# Minibinder design against a Bacteroidota sigma-70

The helical site on this RNA polymerase sigma-70 subunit from Bacteroidota set exposed aromatic side chains among charged and polar ones. A binder had to cover the greasy surface without leaving nearby charges buried and unpaired.

Target sequence: MTQTEFKSCFDRWFDELRNYLTYRCGDSDLATDLVQEAYIKVWEKGLEYQGEKTKSLLYKVANEAWISQYRKRGSAEKYRMELQWTEEHNSTEDKLHYQELKERYERALARLPEKRRVVYLLSRVDHLSYPEIAQRLGLSVKAVEKRMKGALQDLRQLLDA

Starting 63-residue binder: QFTSEDLELFRIVLKEAARRAKEAKRTGSETAEEIYEEIRAKYPDLQETNMEVARSYLRRELR

Modelled complex:
């Protein structure tokens, strides 16, 4: 990725990524730090610019940074991480197939309209109830339901293609 | 590509830009360009493209 491409990625997607992480963690200062760190990590890798794939990578790296910070704090969710860890003990071929499916899924998420993506991630990744999402976003529960339905429809079409 | 020192300097500059923008939003005391010029003077060794990223960030935050 060239310096010009990096600046373009930063100018285009920084605010969206920070808004997502702010909603996820409830702390805009932490979100700013995590997004900045994600951009630096992706830049350090020296990867070629790939449009929406690069956006997907930024989301992935930012989410991983947040999970790492959350894990260090210790929580009851430590037991749920054991279930995810069990999936990592699959064969090398199964792990490569899983990685390919995960990357395809992340690219599809990056193509969602922002309002739908935010609701989807708060529900499925942060495990917030629809009333909690509604309160956090300043929406009615019915509006959250509508955005979630739209997100699921979009993802099905993107992943079936 | 970039050295480890270049990346660390960029990290420091981005953190300072974020801190200065937050304070300027709260107080209204400084413009994006005023903050940019002070950061540019303080960090002359930062590569120009990375300084441009910091400037774009400041302009967006303090629009």

All structures and effects on binding were computed, and none was measured. Each trial mutated the incumbent, the best binder so far, and was compared with it.

Trial 1. Y57F/E61D, in binder helix 3, was predicted to be on par with the incumbent and was not kept. Without its hydroxyl, the ring still met target F10 and F14 and added T32. The shorter D61 kept the salt bridge to target R18 and escaped the like charge of D15, but binder R60 lost its salt bridge to target D11. Gains and losses may have cancelled.

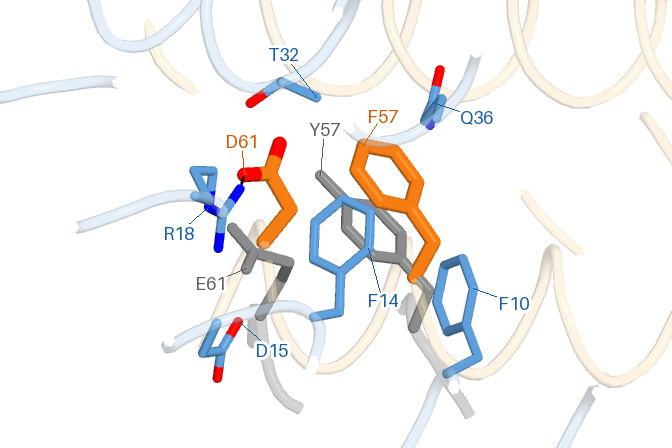
Y57F/E61D near target F10, F14, D15, R18 and T32, with old side chains in gray, new ones in orange and target residues in blue. Each close-up shows one of several predicted models, with close polar atoms joined by dashes; a bond that most other predictions lack is treated as absent in the text.

Trial 2. The computed reading on N50L, in helix 3, was a gain in affinity, and it was carried forward. Neither side chain made steady contact with the target, so contacts did not explain the gain. Leucine favors helices more than asparagine does and may have steadied the binder.

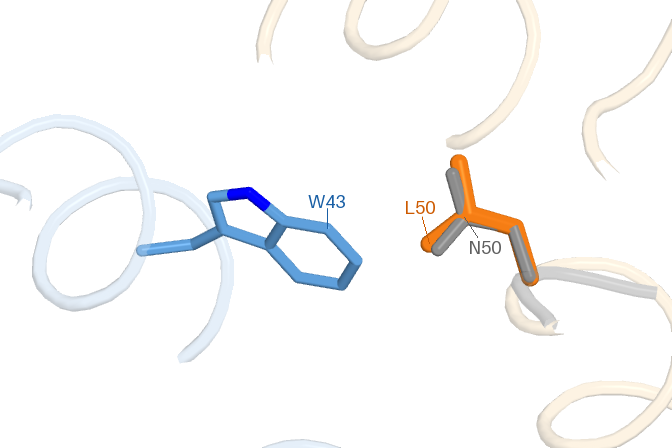
N50L beside target W43.

Trial 3. Introduced into helix 1, R11N/L14T was a large setback for predicted binding and was discarded. R11 had paired with target E37 and lain against I40, while L14 had contacted target F10 and Q36. The variant could not be placed reliably, but both replacements were probably too short to preserve those contacts.

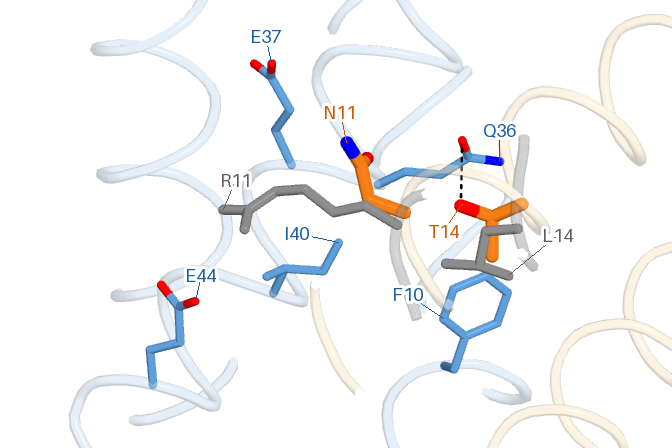
R11N/L14T with target F10, Q36, E37 and I40.

Trial 4. Modelled binding strength for Q47R/E52R was lower, and the incumbent stayed. Q47, in a binder loop, had hydrogen-bonded to target Q3, and E52 in helix 3 had rested against target K7. The new arrangement was uncertain, though an arginine beside that lysine could have been repelled.

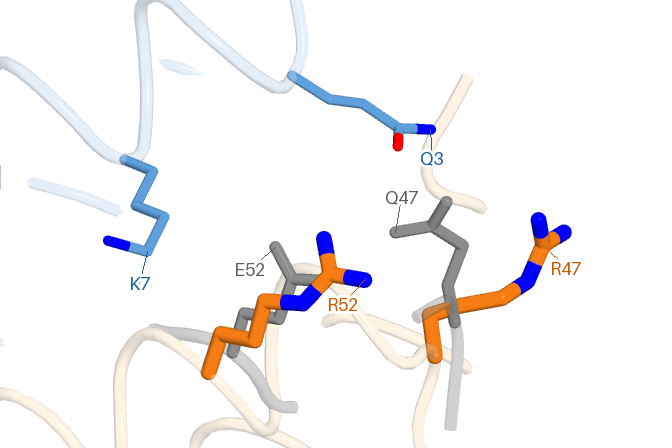
Q47R/E52R with target Q3 and K7.

Trial 5. With E8D/I12S, in helix 1, the modelled complex seemed more tightly bound, and both mutations were kept. Neither position engaged the target steadily before or after, and binder K15 lost its salt bridge to target D33. The contacts left this gain unexplained.

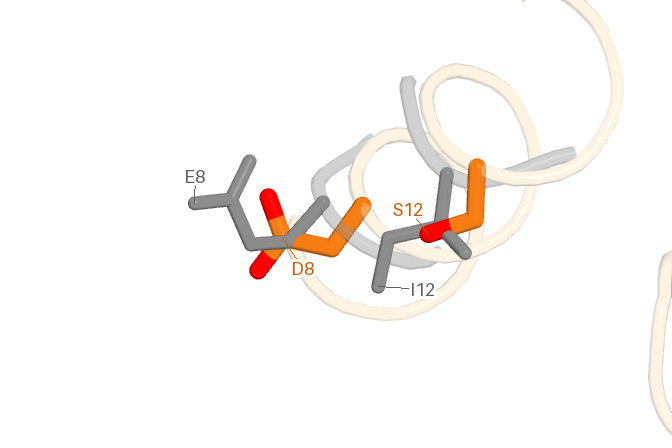
E8D/I12S, with no target residue close enough to draw.

Trial 6. Predicted binding with F2L/A54V worsened, and the pair was dropped. In the binder's N-terminal loop, F2 had reached target Q3, F6 and W43, whereas the smaller leucine missed F6. Position 54 in helix 3 had no steady contact either way. Lost aromatic coverage or valine's poorer fit to a helix could have been responsible.

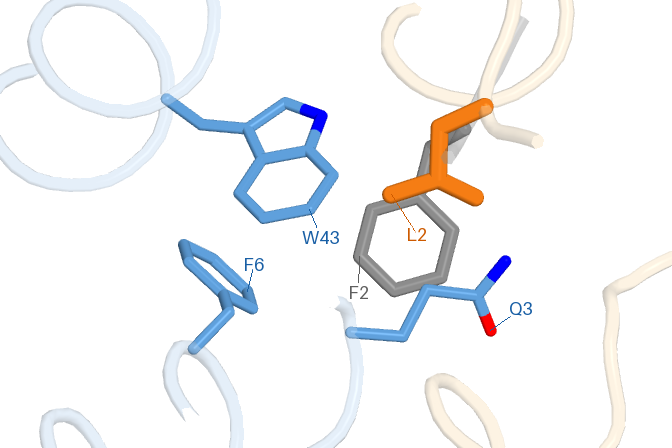
F2L with target Q3, F6 and W43.

Trial 7. L14F/T49V was predicted to bind better and became the incumbent. In helix 1, phenylalanine kept leucine's contacts with target F10 and Q36 and extended to target F14 and T32, although a backbone hydrogen bond to Q36 disappeared. In helix 3, V49 stayed against target Q3 without threonine's hydrogen bond. Wider nonpolar coverage plausibly outweighed both lost bonds.

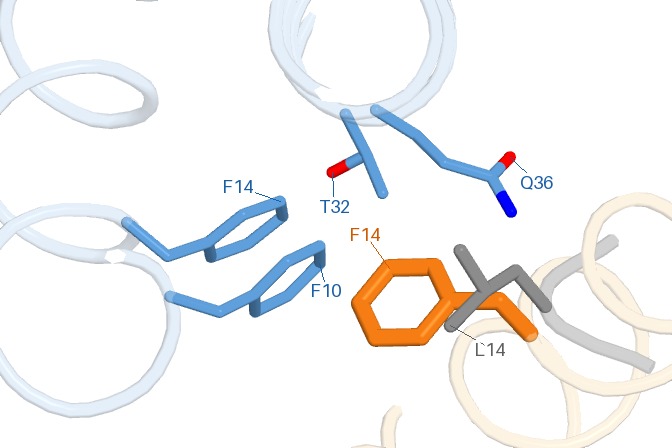
L14F with target F10, F14, T32 and Q36.

Trial 8. The computed reading on R11N alone was a loss in affinity, so arginine stayed. The binder traded a salt bridge to target E37 and contact with I40 for a hydrogen bond to Q36. Arginine's length and charge apparently both suited this spot. The steeper fall in trial 3 suggested that L14T had also hurt, though in a different background.

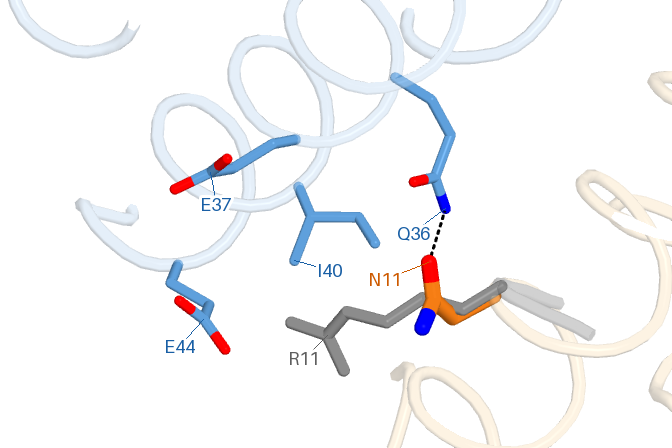
R11N with target Q36, E37 and I40.

Trial 9. Introduced into helix 3, S56N/Y57F was an improvement for predicted binding and was retained. Serine had only grazed target K7 and D11, while the longer asparagine settled against D11 and hydrogen-bonded to it. Either ring at 57 contacted target F14, and binder V49 gained contact with target K7. Y57F had been part of a neutral pair in trial 1, which hinted at N56 as the source without isolating it.

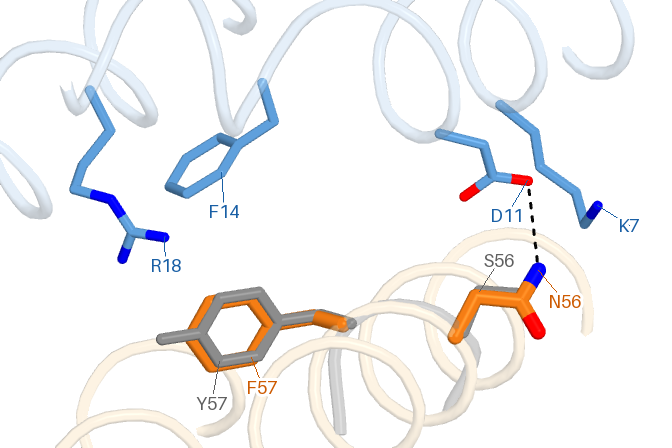
S56N/Y57F with target K7, D11 and F14.

Trial 10. Modelled binding strength for F10L/E52R was far lower, and it was rejected. Binder F10, in helix 1, had spanned target F6, F10, Q36 and I40, with a backbone hydrogen bond to Q36. Leucine met only F6 and W43, and R52 scarcely reached target K7. Other contacts moved too, with binder F14 leaving target F14 for I40. The binder seemed to have shifted, perhaps for want of its central ring.

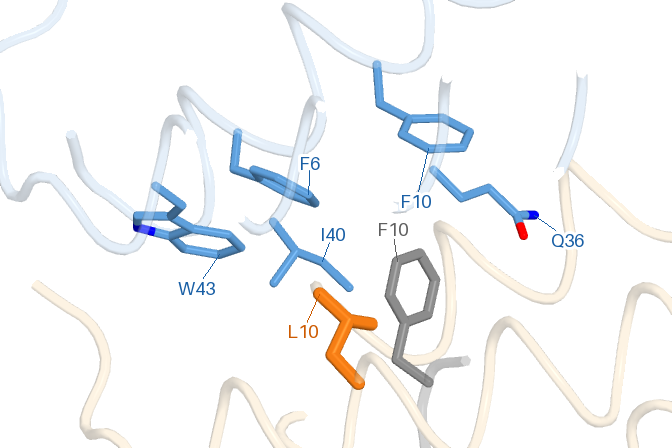
F10L with target F6, F10, Q36, I40 and W43.

Trial 11. With F14L/L50I, the modelled complex seemed much more loosely bound, and the incumbent stood. Returning to leucine at binder position 14 gave up target F14 and T32. Binder L50 had by now been touching target F6, a contact that isoleucine did not hold, and binder F10 lost its contact with target F10. Thinner coverage of the aromatic patch was the likely cause.

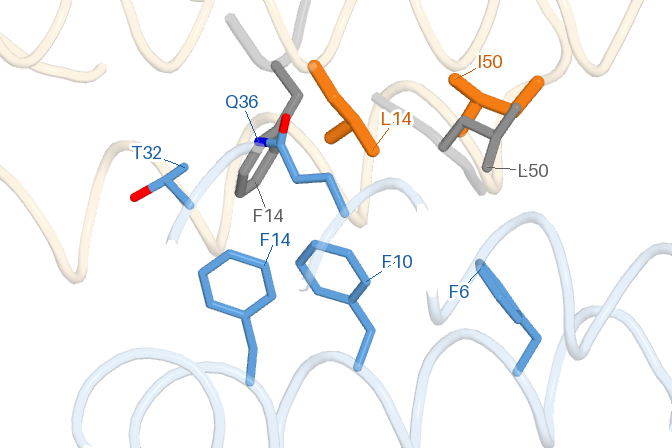
F14L/L50I with target F6, F10, F14 and T32.

Trial 12. Predicted binding with Q1I/F57M worsened, and neither mutation was kept. The binder's terminal Q1 had made a backbone hydrogen bond to target Q3, while isoleucine only brushed Q3 and W43. M57 still met target F14, though a flexible chain may have fitted that ring less well than phenylalanine had.

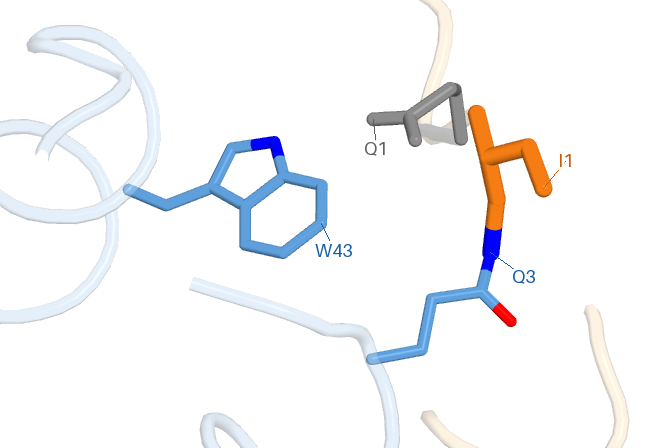
Q1I with target Q3 and W43.

Trial 13. L7Y/F57I was predicted to bind far more poorly and was discarded. L7, in helix 1, had sat against target I40 and E44, and F57 against target F14. No dependable placement emerged, leaving it open whether the bulkier tyrosine crowded its site or the branched isoleucine fell short.

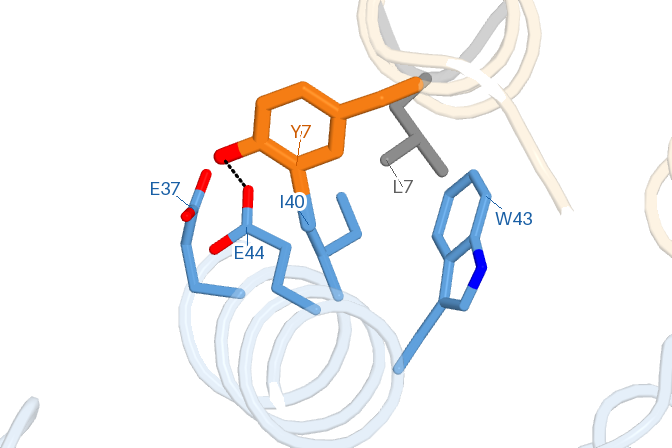
L7Y with target E37, I40, W43 and E44.

Trial 14. The computed reading on Q1L/R60I was a large loss in affinity, and the pair was dropped. R60, in helix 3, had formed salt bridges with target D11 and D15, whereas isoleucine hardly reached D11. L1 also lost the backbone hydrogen bond to target Q3. Leaving two neighboring carboxylates without their positive partner was probably costly.

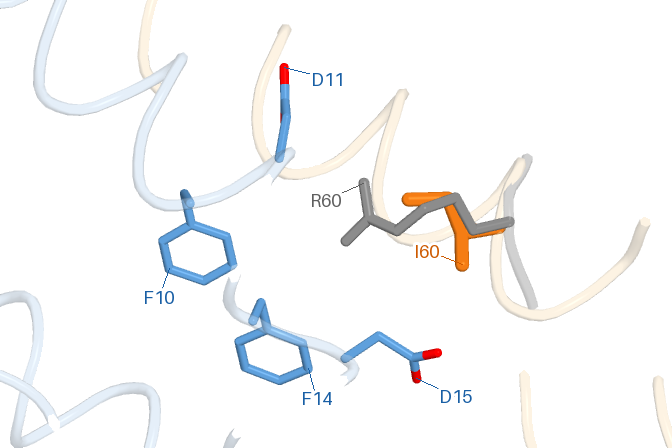
R60I with target D11 and D15.

Trial 15. Introduced into the binder, Q1Y/L50A was a large setback for predicted binding and was not kept. It replaced the residue bonded to target Q3 and shortened the one touching target F6. Alanine probably could not reach that ring, but the variant's position was too uncertain to tell.

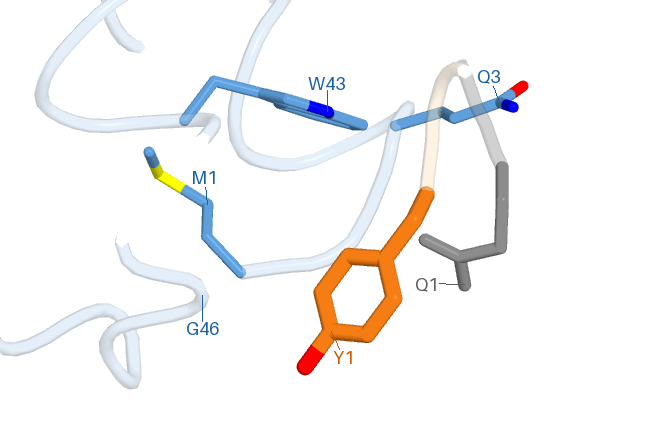
Q1Y with target M1, Q3, W43 and G46.

Trial 16. Modelled binding strength for R60F/E61D was far lower, and it was rejected. F60 lay against target D15 but could form neither of arginine's salt bridges, while D61 still paired with target R18. Together with trials 1 and 14, this pointed toward the lost positive charge, although position 60 was never mutated alone.

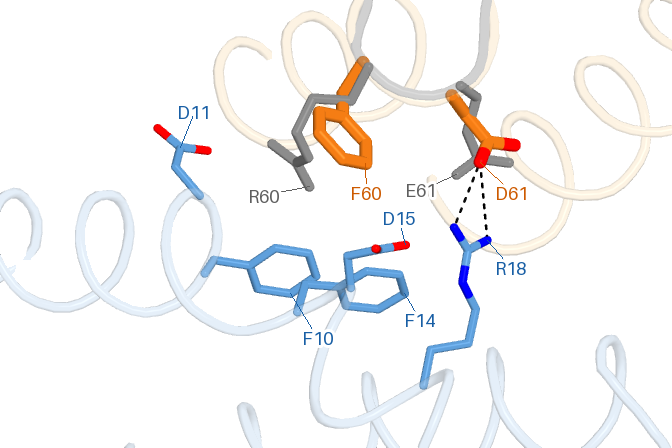
R60F/E61D with target D11, D15 and R18.

The best design came from trial 9 and carried E8D/I12S/L14F/T49V/N50L/S56N/Y57F. It was predicted to bind far better than the starting binder, with a confidently modelled interface.

Final sequence: QFTSEDLDLFRSVFKEAARRAKEAKRTGSETAEEIYEEIRAKYPDLQEVLMEVARNFLRRELR

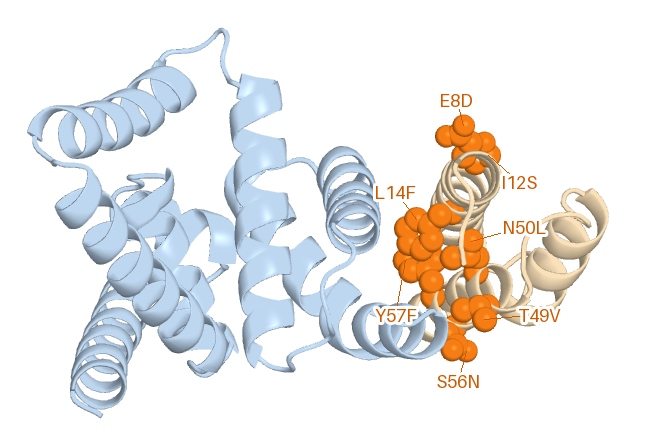
The final complex, with the target in pale blue, the binder in pale orange and side chains that differ from the start as orange spheres.

The predictions favored broad aromatic coverage of target F6, F10, F14 and W43, supplied by phenylalanines at binder positions 2, 10, 14 and 57. Binder L7, V49, L50 and V53 added aliphatic contacts around them. At the acidic edges, the favored design paired binder R11 with target E37, R60 with D11 and D15, and N56 with D11. Binder Q1 and Q47 hydrogen-bonded to target Q3, and E52 lay beside target K7.

The predictions argued against replacing the binder's phenylalanines with aliphatic residues, removing either interface arginine, placing arginine next to target K7, or making position 1 hydrophobic. Apart from N50L and R11N, mutations were tested only in pairs, so most of these preferences remained inferences.